The problem posed by this site was one of mixed chemistry. The target, the DUF3224 domain-containing protein from Gammaproteobacteria, offered a binder a greasy patch of β-strand side chains with charged residues at its edge and a glycine-bearing loop close by. A good partner had to cover the patch with nonpolar groups, answer the charges, and follow the loop closely enough to use its backbone. Every structure and every ranking below was computed; none was measured in an experiment.

Target sequence: MQLSGSFEITLEPQQDEQSPAGRMLINKQYSGGLEGVGIGQMLSKRTEAGASVYAAIEEFEGKVNGKQGSFSLFHTGQMSASSQELNIMIVEGSGSGALEGITGTLAITQSGGAHAYTFEYSL

Starting binder, a 93-residue minibinder: ETKFERFLEFVKQFLGYSSEKVDKAIEKVKGLEEEFEKAKTKEEKEKLAKKVEDILLKNGALKKKASSKLYQLMNIAEGIKKGEAKNYVIPPV

Predicted structure:
């Protein structure tokens, strides 16, 4: 099954202890096929050559095609000046409520400051 | 690497990492470096964020109004300790 939509996002850098990676809180508001909130944290690193990576864990709470529940997302991403490759998957066994047993992936398209997604899932 | 250069990189990442329109718009934003370095107050930074927004919109790099997001990126670039700035990115997340 496939859904699409958009999200708004806020990133908040964290300054608790010195860390070898960049750390930020993620707050997302999903619209469209996903309706709800994503709250997470990410770690990131950039090299002087312009390559960068991030990894994140995000908790979604809301509706998937009208079905209420929650699940966790695991993100990895590799980016350069000319390319990006993201892998975002539902953490197996993390679904709750009407979303118990959910599996799937999230794909993000970013352009001009706008974030669109396609969400491919099975229940 | 200066705070302004870090801010420009964050803006580019926010706009989608790779695009000829983004690259050209960023070159025009580079003309604001002195204003960026002189902006001290919230009001001055918000005014500058609006100028950046106007440049990005006029050049087709930005699809919608985003001055509050641009202000936020300025604060991230300024608030990250100088030794840590290299570790932060604005990925598509």
């Amino acid at each position: 099954m496939q859904l699409s939509g958009s999200f708004e996002i806020t990133l908040e850098p964290q300054q608790d202890e010195q860390s070898p990676a960049g750390r930020m809180l993620i707050n997302k508001q999903y619209s469209g096929g996903l309706e709800g909130v994503g709250i997470g944290q990410m770690l990131s690193k950039r090299t002087e050559a312009g390559a960068s990576v991030y990894a994140a864990i995000e908790e979604f709470e809301g509706k998937v095609n009208g079905k209420q529940g929650s699940f966790s997302l695991f993100h990895t991403g590799q980016m350069s000046a000319s390319s990006q490759e993201l892998n975002i998957m539902i953490v197996e066994g993390s679904g709750s409520g009407a979303l118990e047993g959910i599996t799937g992936t999230l794909a993000i398209t970013q352009s001009g400051g706008a974030h669109a997604y396609t969400f491919e899932y099975s229940l | 690497e200066t705070k302004f250069e870090r801010f420009l990189e964050f803006v580019k990442q926010f706009l989608g990492y790779s695009s000829e329109k983004v690259d050209k718009a960023i070159e025009k934003v580079k003309g604001l470096e002195e204003e960026f370095e002189k902006a001290k107050t919230k009001e001055e930074k918000e005014k500058l964020a609006k100028k950046v927004e106007d440049i990005l919109l006029k050049n087709g790099a930005l699809k919608k109004k985003a001055s509050s997001k641009l202000y936020q990126l300025m604060n991230i670039a300024e608030g990250i300790k100088k030794g840590e700035a290299k570790n932060y990115v604005i990925p598509p997340v």

On the target, I9, L11, I26, M42, Y54, M79 and L86 supplied most of the nonpolar surface. R46 carried a positive charge, E8 and E48 negative ones, and G112 and G113 lay in the loop. The starting binder met this surface with its first helix, a loop around K63 and K64, one face of its last helix, and a C-terminal tail running from K86 to V93. It was the first parent, and each mutant was compared with the best design up to that point.

### L15F + I90N

This double mutant paired a larger aromatic residue at the end of the first helix with a polar one in the tail, and it ranked far lower than the parent, which was retained. In the parent, L15 lay against target G112 and shared a backbone-to-backbone hydrogen bond with it, while I90 covered target L11. F15 shifted to G113 without that hydrogen bond, and N90 kept only slight contact with L11. Binder K63 also lost its hydrogen bond to S111. A polar amide probably suited the nonpolar L11 poorly, but the two edits were not separated.

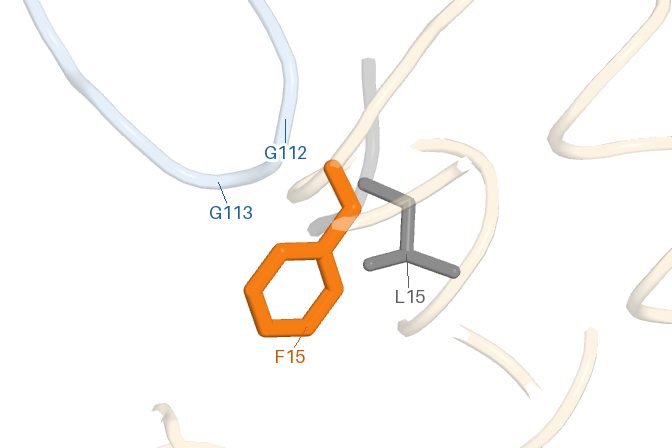
L15F in close-up, with the old side chain in gray, the new one in orange, and target residues G112 and G113 in blue. These views use one predicted model apiece and draw its polar contacts as dashes; the discussion ignores those that don't recur across predictions.

### P91W

Replacing the tail proline P91 with tryptophan was expected to reduce affinity, so the parent stayed. P91 had rested against target M42, Y54 and M79. W91 kept M79 but exchanged the other two for L86 and Q110, and binder E9 lost its salt bridge with R46. The likely reason is size: the bulky indole did not fit where the compact proline had been, and neighboring contacts moved with it.

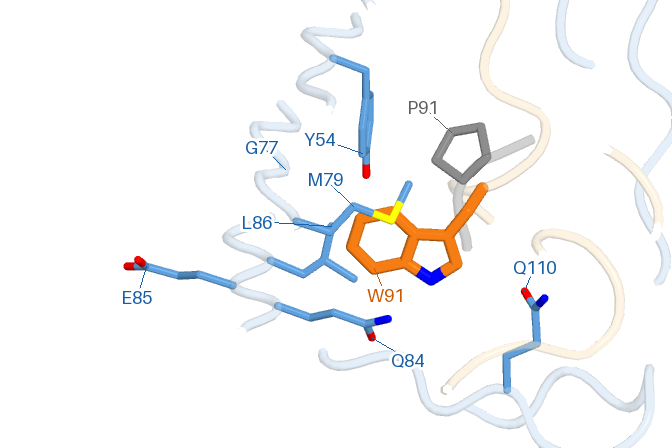
P91W in close-up, with target residues Y54, G77, M79, Q84, E85, L86 and Q110.

### L15V

Trimming L15 to valine left the ranking about level with the parent, which was not replaced. V15 preserved the backbone-to-backbone hydrogen bond with target G112 but gave up the leucine side chain's contact with that glycine. Since glycine has no side chain to cover, the lost contact was probably worth little.

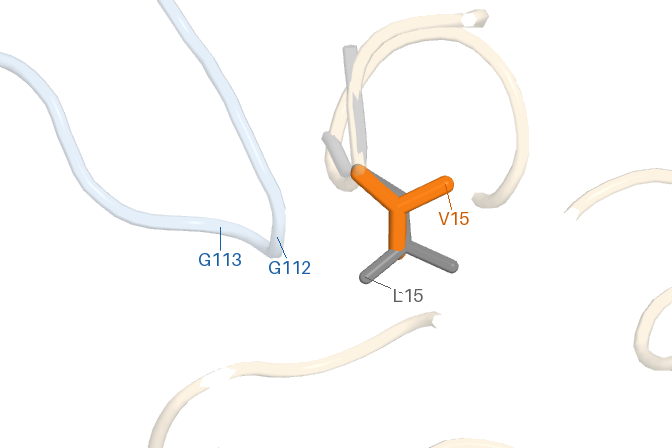
L15V in close-up, with target residues G112 and G113.

### P92L

Exchanging the next tail proline, P92, for leucine made the mutant less likely to bind, by the model, and the parent was kept. P92 had touched target L86 and Q110; L92 reached Q84, I108 and Q110 instead. Elsewhere, the E9 salt bridge with R46 and the L15 backbone hydrogen bond with G112 disappeared, although F14 gained contact with H115. A larger nonpolar side chain found more neighbors here, yet the losses elsewhere may have outweighed them.

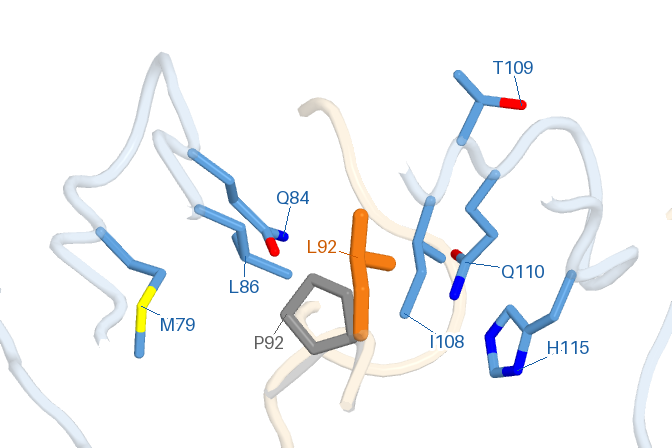
P92L in close-up, with target residues M79, Q84, L86, I108, T109, Q110 and H115.

### V89I

Lengthening tail residue V89 to isoleucine was expected to enhance affinity, and this mutant became the new parent. V89 had lain against target R46 alone, whereas I89 touched S44, R46 and S52. P91 lost its contact with M79 in the same model. The extra carbon probably let the side chain cover more of the strand surface, including the nonpolar part of the arginine.

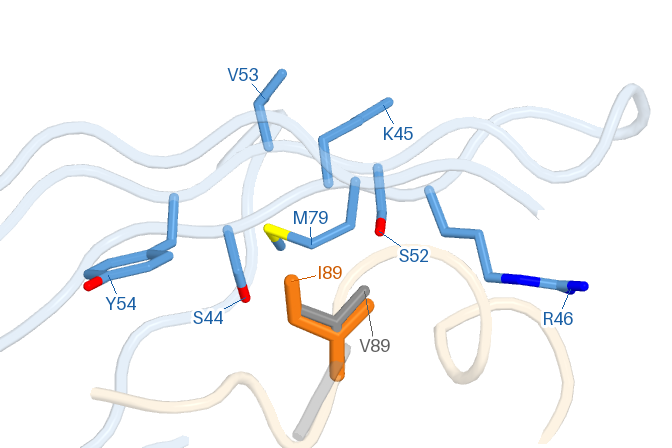
V89I in close-up, with target residues S44, K45, R46, S52, V53, Y54 and M79.

### I89S

With isoleucine now at position 89, the next edit put serine there, and the mutant ranked far worse. The parent was unchanged. S89 lost the side-chain contacts with target S44, R46 and S52, though its backbone formed a hydrogen bond to S44. New hydrogen bonds also appeared from Y17 to S52 and from the backbones of A85 and Y88 to R46. These additions did not rescue the ranking, which suggests that the position depended on nonpolar bulk that serine lacks.

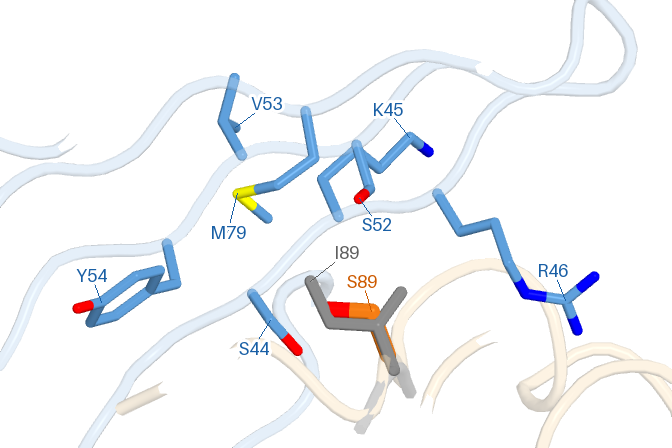
I89S in close-up, with target residues S44, K45, R46, S52, V53, Y54 and M79.

### L62H + V93Y

Here histidine replaced L62, in the loop beside the glycines, and tyrosine replaced the C-terminal V93. By the model, the mutant was much less likely to bind, and the parent stood. L62 had made only light contact with target G112 and G113; H62 added a hydrogen bond to the backbone of G112. V93 had lain against I9, L11 and Y54, with its backbone hydrogen-bonded to K28. Y93 spread over I26, K28, M42, Y54, A56 and H75 but lost that hydrogen bond, and K63 lost its own to S111. Tyrosine may have been too large for the valine's place, although the paired edit leaves this uncertain.

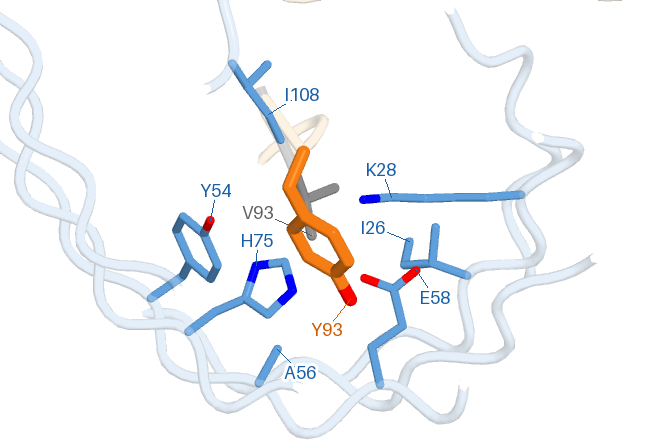
V93Y in close-up, with target residues I26, K28, Y54, A56, E58, H75 and I108.

### Q13E + A85E

Two glutamates were introduced, one for Q13 on the first helix and one for A85 just before the tail. The mutant ranked higher than the parent and replaced it. Q13 had only grazed target R46 and Q110, while E13 formed a salt bridge with R46. A85 had no lasting contact with the target, and E85 came only lightly against R46. K86 also gained a salt bridge with target E48, and the backbone of Y88 a hydrogen bond to R46. Negative charge beside the arginine is a plausible reason for the gain, but the share owed to each glutamate is unknown.

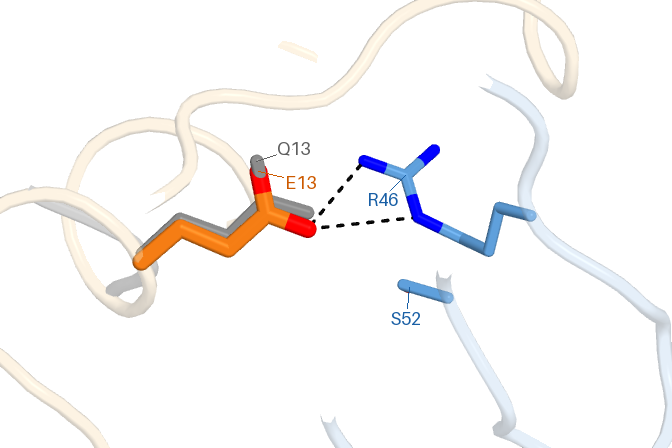
Q13E in close-up, with target residues R46 and S52.

### S18G + K63E

This mutant combined glycine for S18, in the loop after the first helix, with a charge reversal at K63, and it ranked about even with the parent, which was retained. S18 had no lasting contact with the target, whereas G18 formed a backbone-to-backbone hydrogen bond with A81. E63 kept all the listed contacts of K63: the hydrogen bond to S111, the backbone one with G112, and contact with both residues. The salt bridge between K86 and target E48 was lost. The charge at position 63 had no charged target partner in the model, which may be why reversing it mattered little.

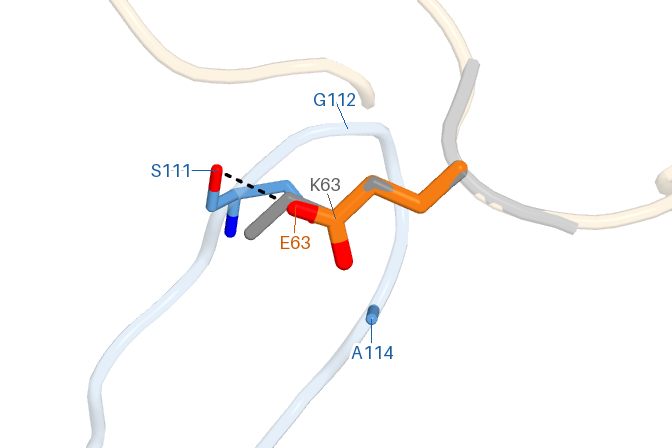
K63E, from the mutant that also carried S18G, in close-up with target residues S111, G112 and A114.

### E34K + K63E

K63E appeared again, now with lysine for E34 on the second helix, and the ranking was once more essentially unchanged. The parent was not replaced. Position 34 lacked lasting target contact before and after the edit. E63 again held its hydrogen bonds to S111 and G112, losing only its looser contact with S111. The preserved hydrogen bonds offer a simple explanation for the small effect.

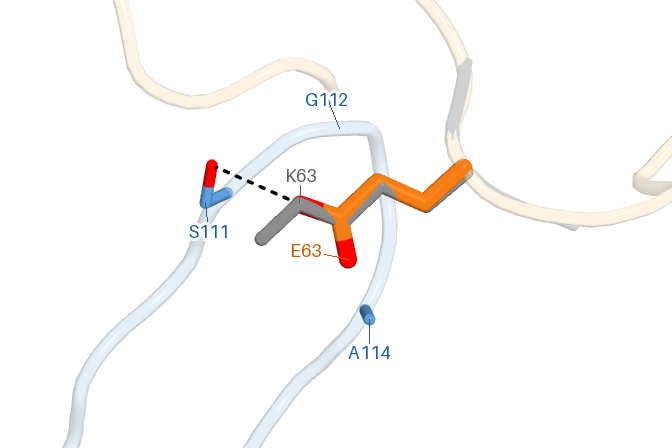
K63E, from the mutant that also carried E34K, in close-up with target residues S111, G112 and A114.

### S18G

Tested alone, glycine at position 18 gave no meaningful change in predicted binding, and the parent remained. The backbone-to-backbone hydrogen bond with target A81 formed again where S18 had made no lasting contact. The contacts do not explain why this apparent gain went unrewarded.

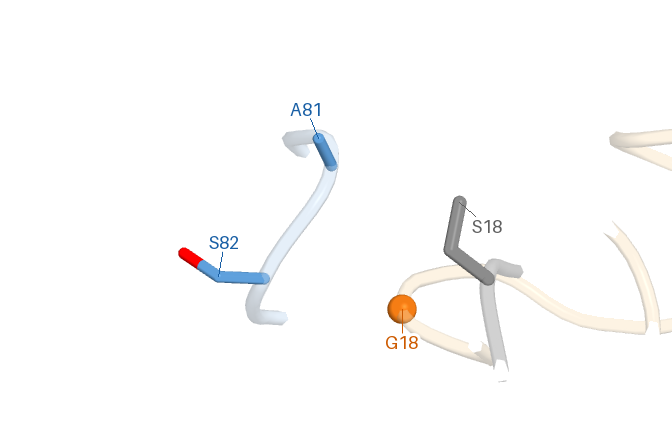
S18G in close-up, with target residues A81 and S82.

### E37N + G79E

Asparagine for E37 on the second helix, together with glutamate for G79 on the last helix, ranked on a par with the parent, which was kept. Position 37 had no lasting target contact in either form. G79 had only brushed target Q15, while E79 lay against P13. Proline offers no charge to pair with a glutamate, so the new contact was probably a weak one.

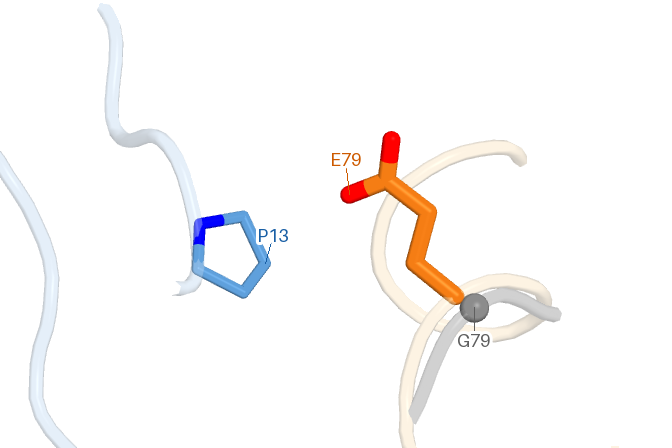
G79E, from the mutant that also carried E37N, in close-up with target residue P13.

### G79E

On its own, the glutamate at position 79 also left the ranking nearly where it was, with no change of parent. It made the same contact with target P13 in place of the glycine's light touch on Q15. The match with the double mutant fits the view that a charged side chain gained little beside this proline.

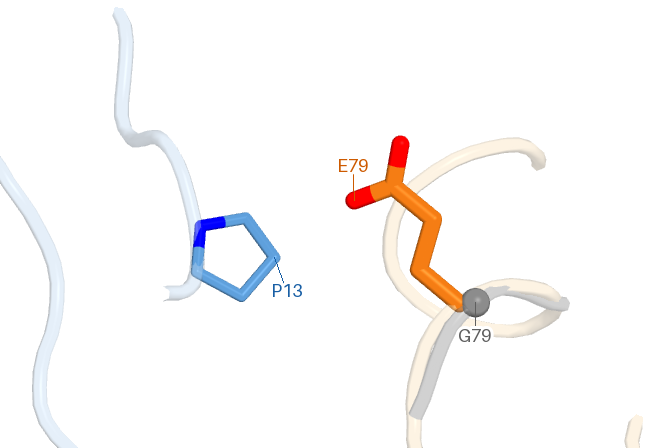
G79E as a single edit in close-up, with target residue P13.

### E9I

Changing E9 on the first helix to isoleucine, and so removing a negative charge, had little effect on the ranking, and the parent was retained. In this parent E9 only skimmed target R46, and I9 in the binder did the same. With E13 already forming a salt bridge with that arginine, the charge at position 9 was probably dispensable.

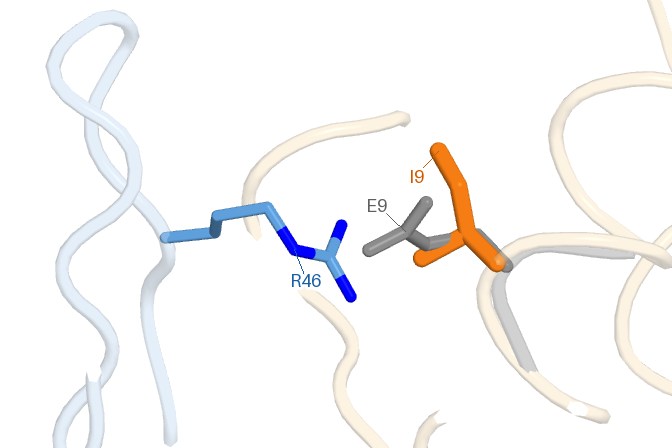
E9I in close-up, with target residue R46.

### K63Q + P91V

Glutamine at K63 and valine at P91 together were expected to reduce affinity greatly, and the parent stayed in place. Q63 kept the backbone hydrogen bond with target G112 but lost the hydrogen bond to S111. P91 had rested on M42 and Y54; V91 had only slight contact with M79, Q110 and H115. I89 moved onto M42 and Y54, giving up S52, and P92 left Q110. Loss of the proline's nonpolar contacts may have contributed, but the edits were not tested apart.

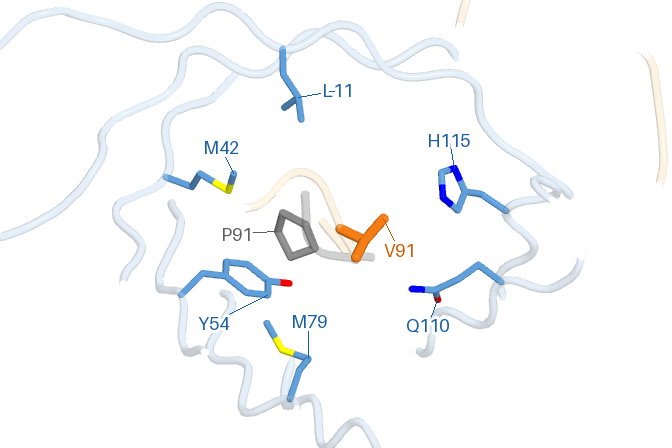
P91V in close-up, with target residues L11, M42, Y54, M79, Q110 and H115.

### G16P + Y17A

The loop after the first helix received proline for G16 and alanine for Y17, and the mutant ranked lower than the parent, which was not replaced. Y17 had covered target M79 and S80, and A17 made no lasting contact. P16 touched Q110, S111, G112 and G113 only lightly. L15 lost its backbone hydrogen bond with G112, and K63 its hydrogen bond to S111. Removing the aromatic ring probably uncovered M79, though the contribution of G16P cannot be separated.

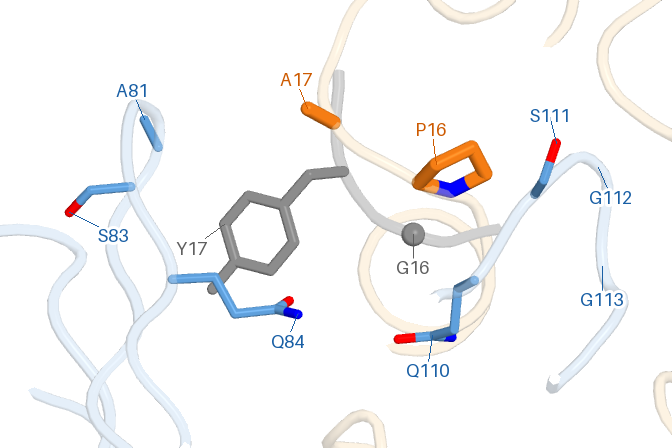
G16P and Y17A in close-up, with target residues A81, S83, Q84, Q110, S111, G112 and G113.

### The final design

The best design overall was the parent carrying V89I, Q13E and A85E, and it ranked better than the starting binder. Its interface was modelled with confidence, but whether it binds in reality is unknown.

Final binder sequence: ETKFERFLEFVKEFLGYSSEKVDKAIEKVKGLEEEFEKAKTKEEKEKLAKKVEDILLKNGALKKKASSKLYQLMNIAEGIKKGEEKNYIIPPV

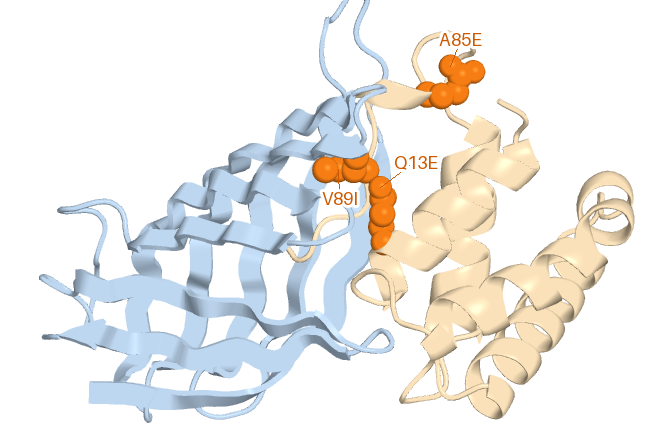
The whole final complex, with the target in pale blue, the binder in pale orange, and the side chains that differ from the start as orange spheres.

### What this target wants from a binder

The predictions favored a nonpolar C-terminal tail. Position 89 gave the clearest lesson: isoleucine ranked above valine, and serine far below isoleucine, so a branched, nonpolar side chain suited the surface around S44, R46 and S52. At position 91, proline was favored for its place against M42 and Y54. Tryptophan ranked lower, as did valine, though valine was tested only alongside K63Q. Proline also outranked leucine at 92. I90 beside L11 and V93 beside Y54 are best left nonpolar and moderate in size, with some doubt, because their replacements were tested only in pairs.

Near R46, the predictions favored negative charge on the first helix. E13 formed a salt bridge there, although its benefit was never separated from that of A85E, and with E13 present E9 could be replaced.

Along the glycine loop, backbone hydrogen bonding at position 15 seemed to matter more than side-chain size, since valine did about as well as leucine. Position 63 tolerated glutamate as readily as lysine. Y17 is worth keeping as an aromatic cover for M79, again with the doubt of a paired test.

The edits to avoid were polar residues facing the nonpolar strands and oversized side chains in the compact tail. New contacts alone were a poor guide: S18G and G79E each added one without improving the predicted ranking.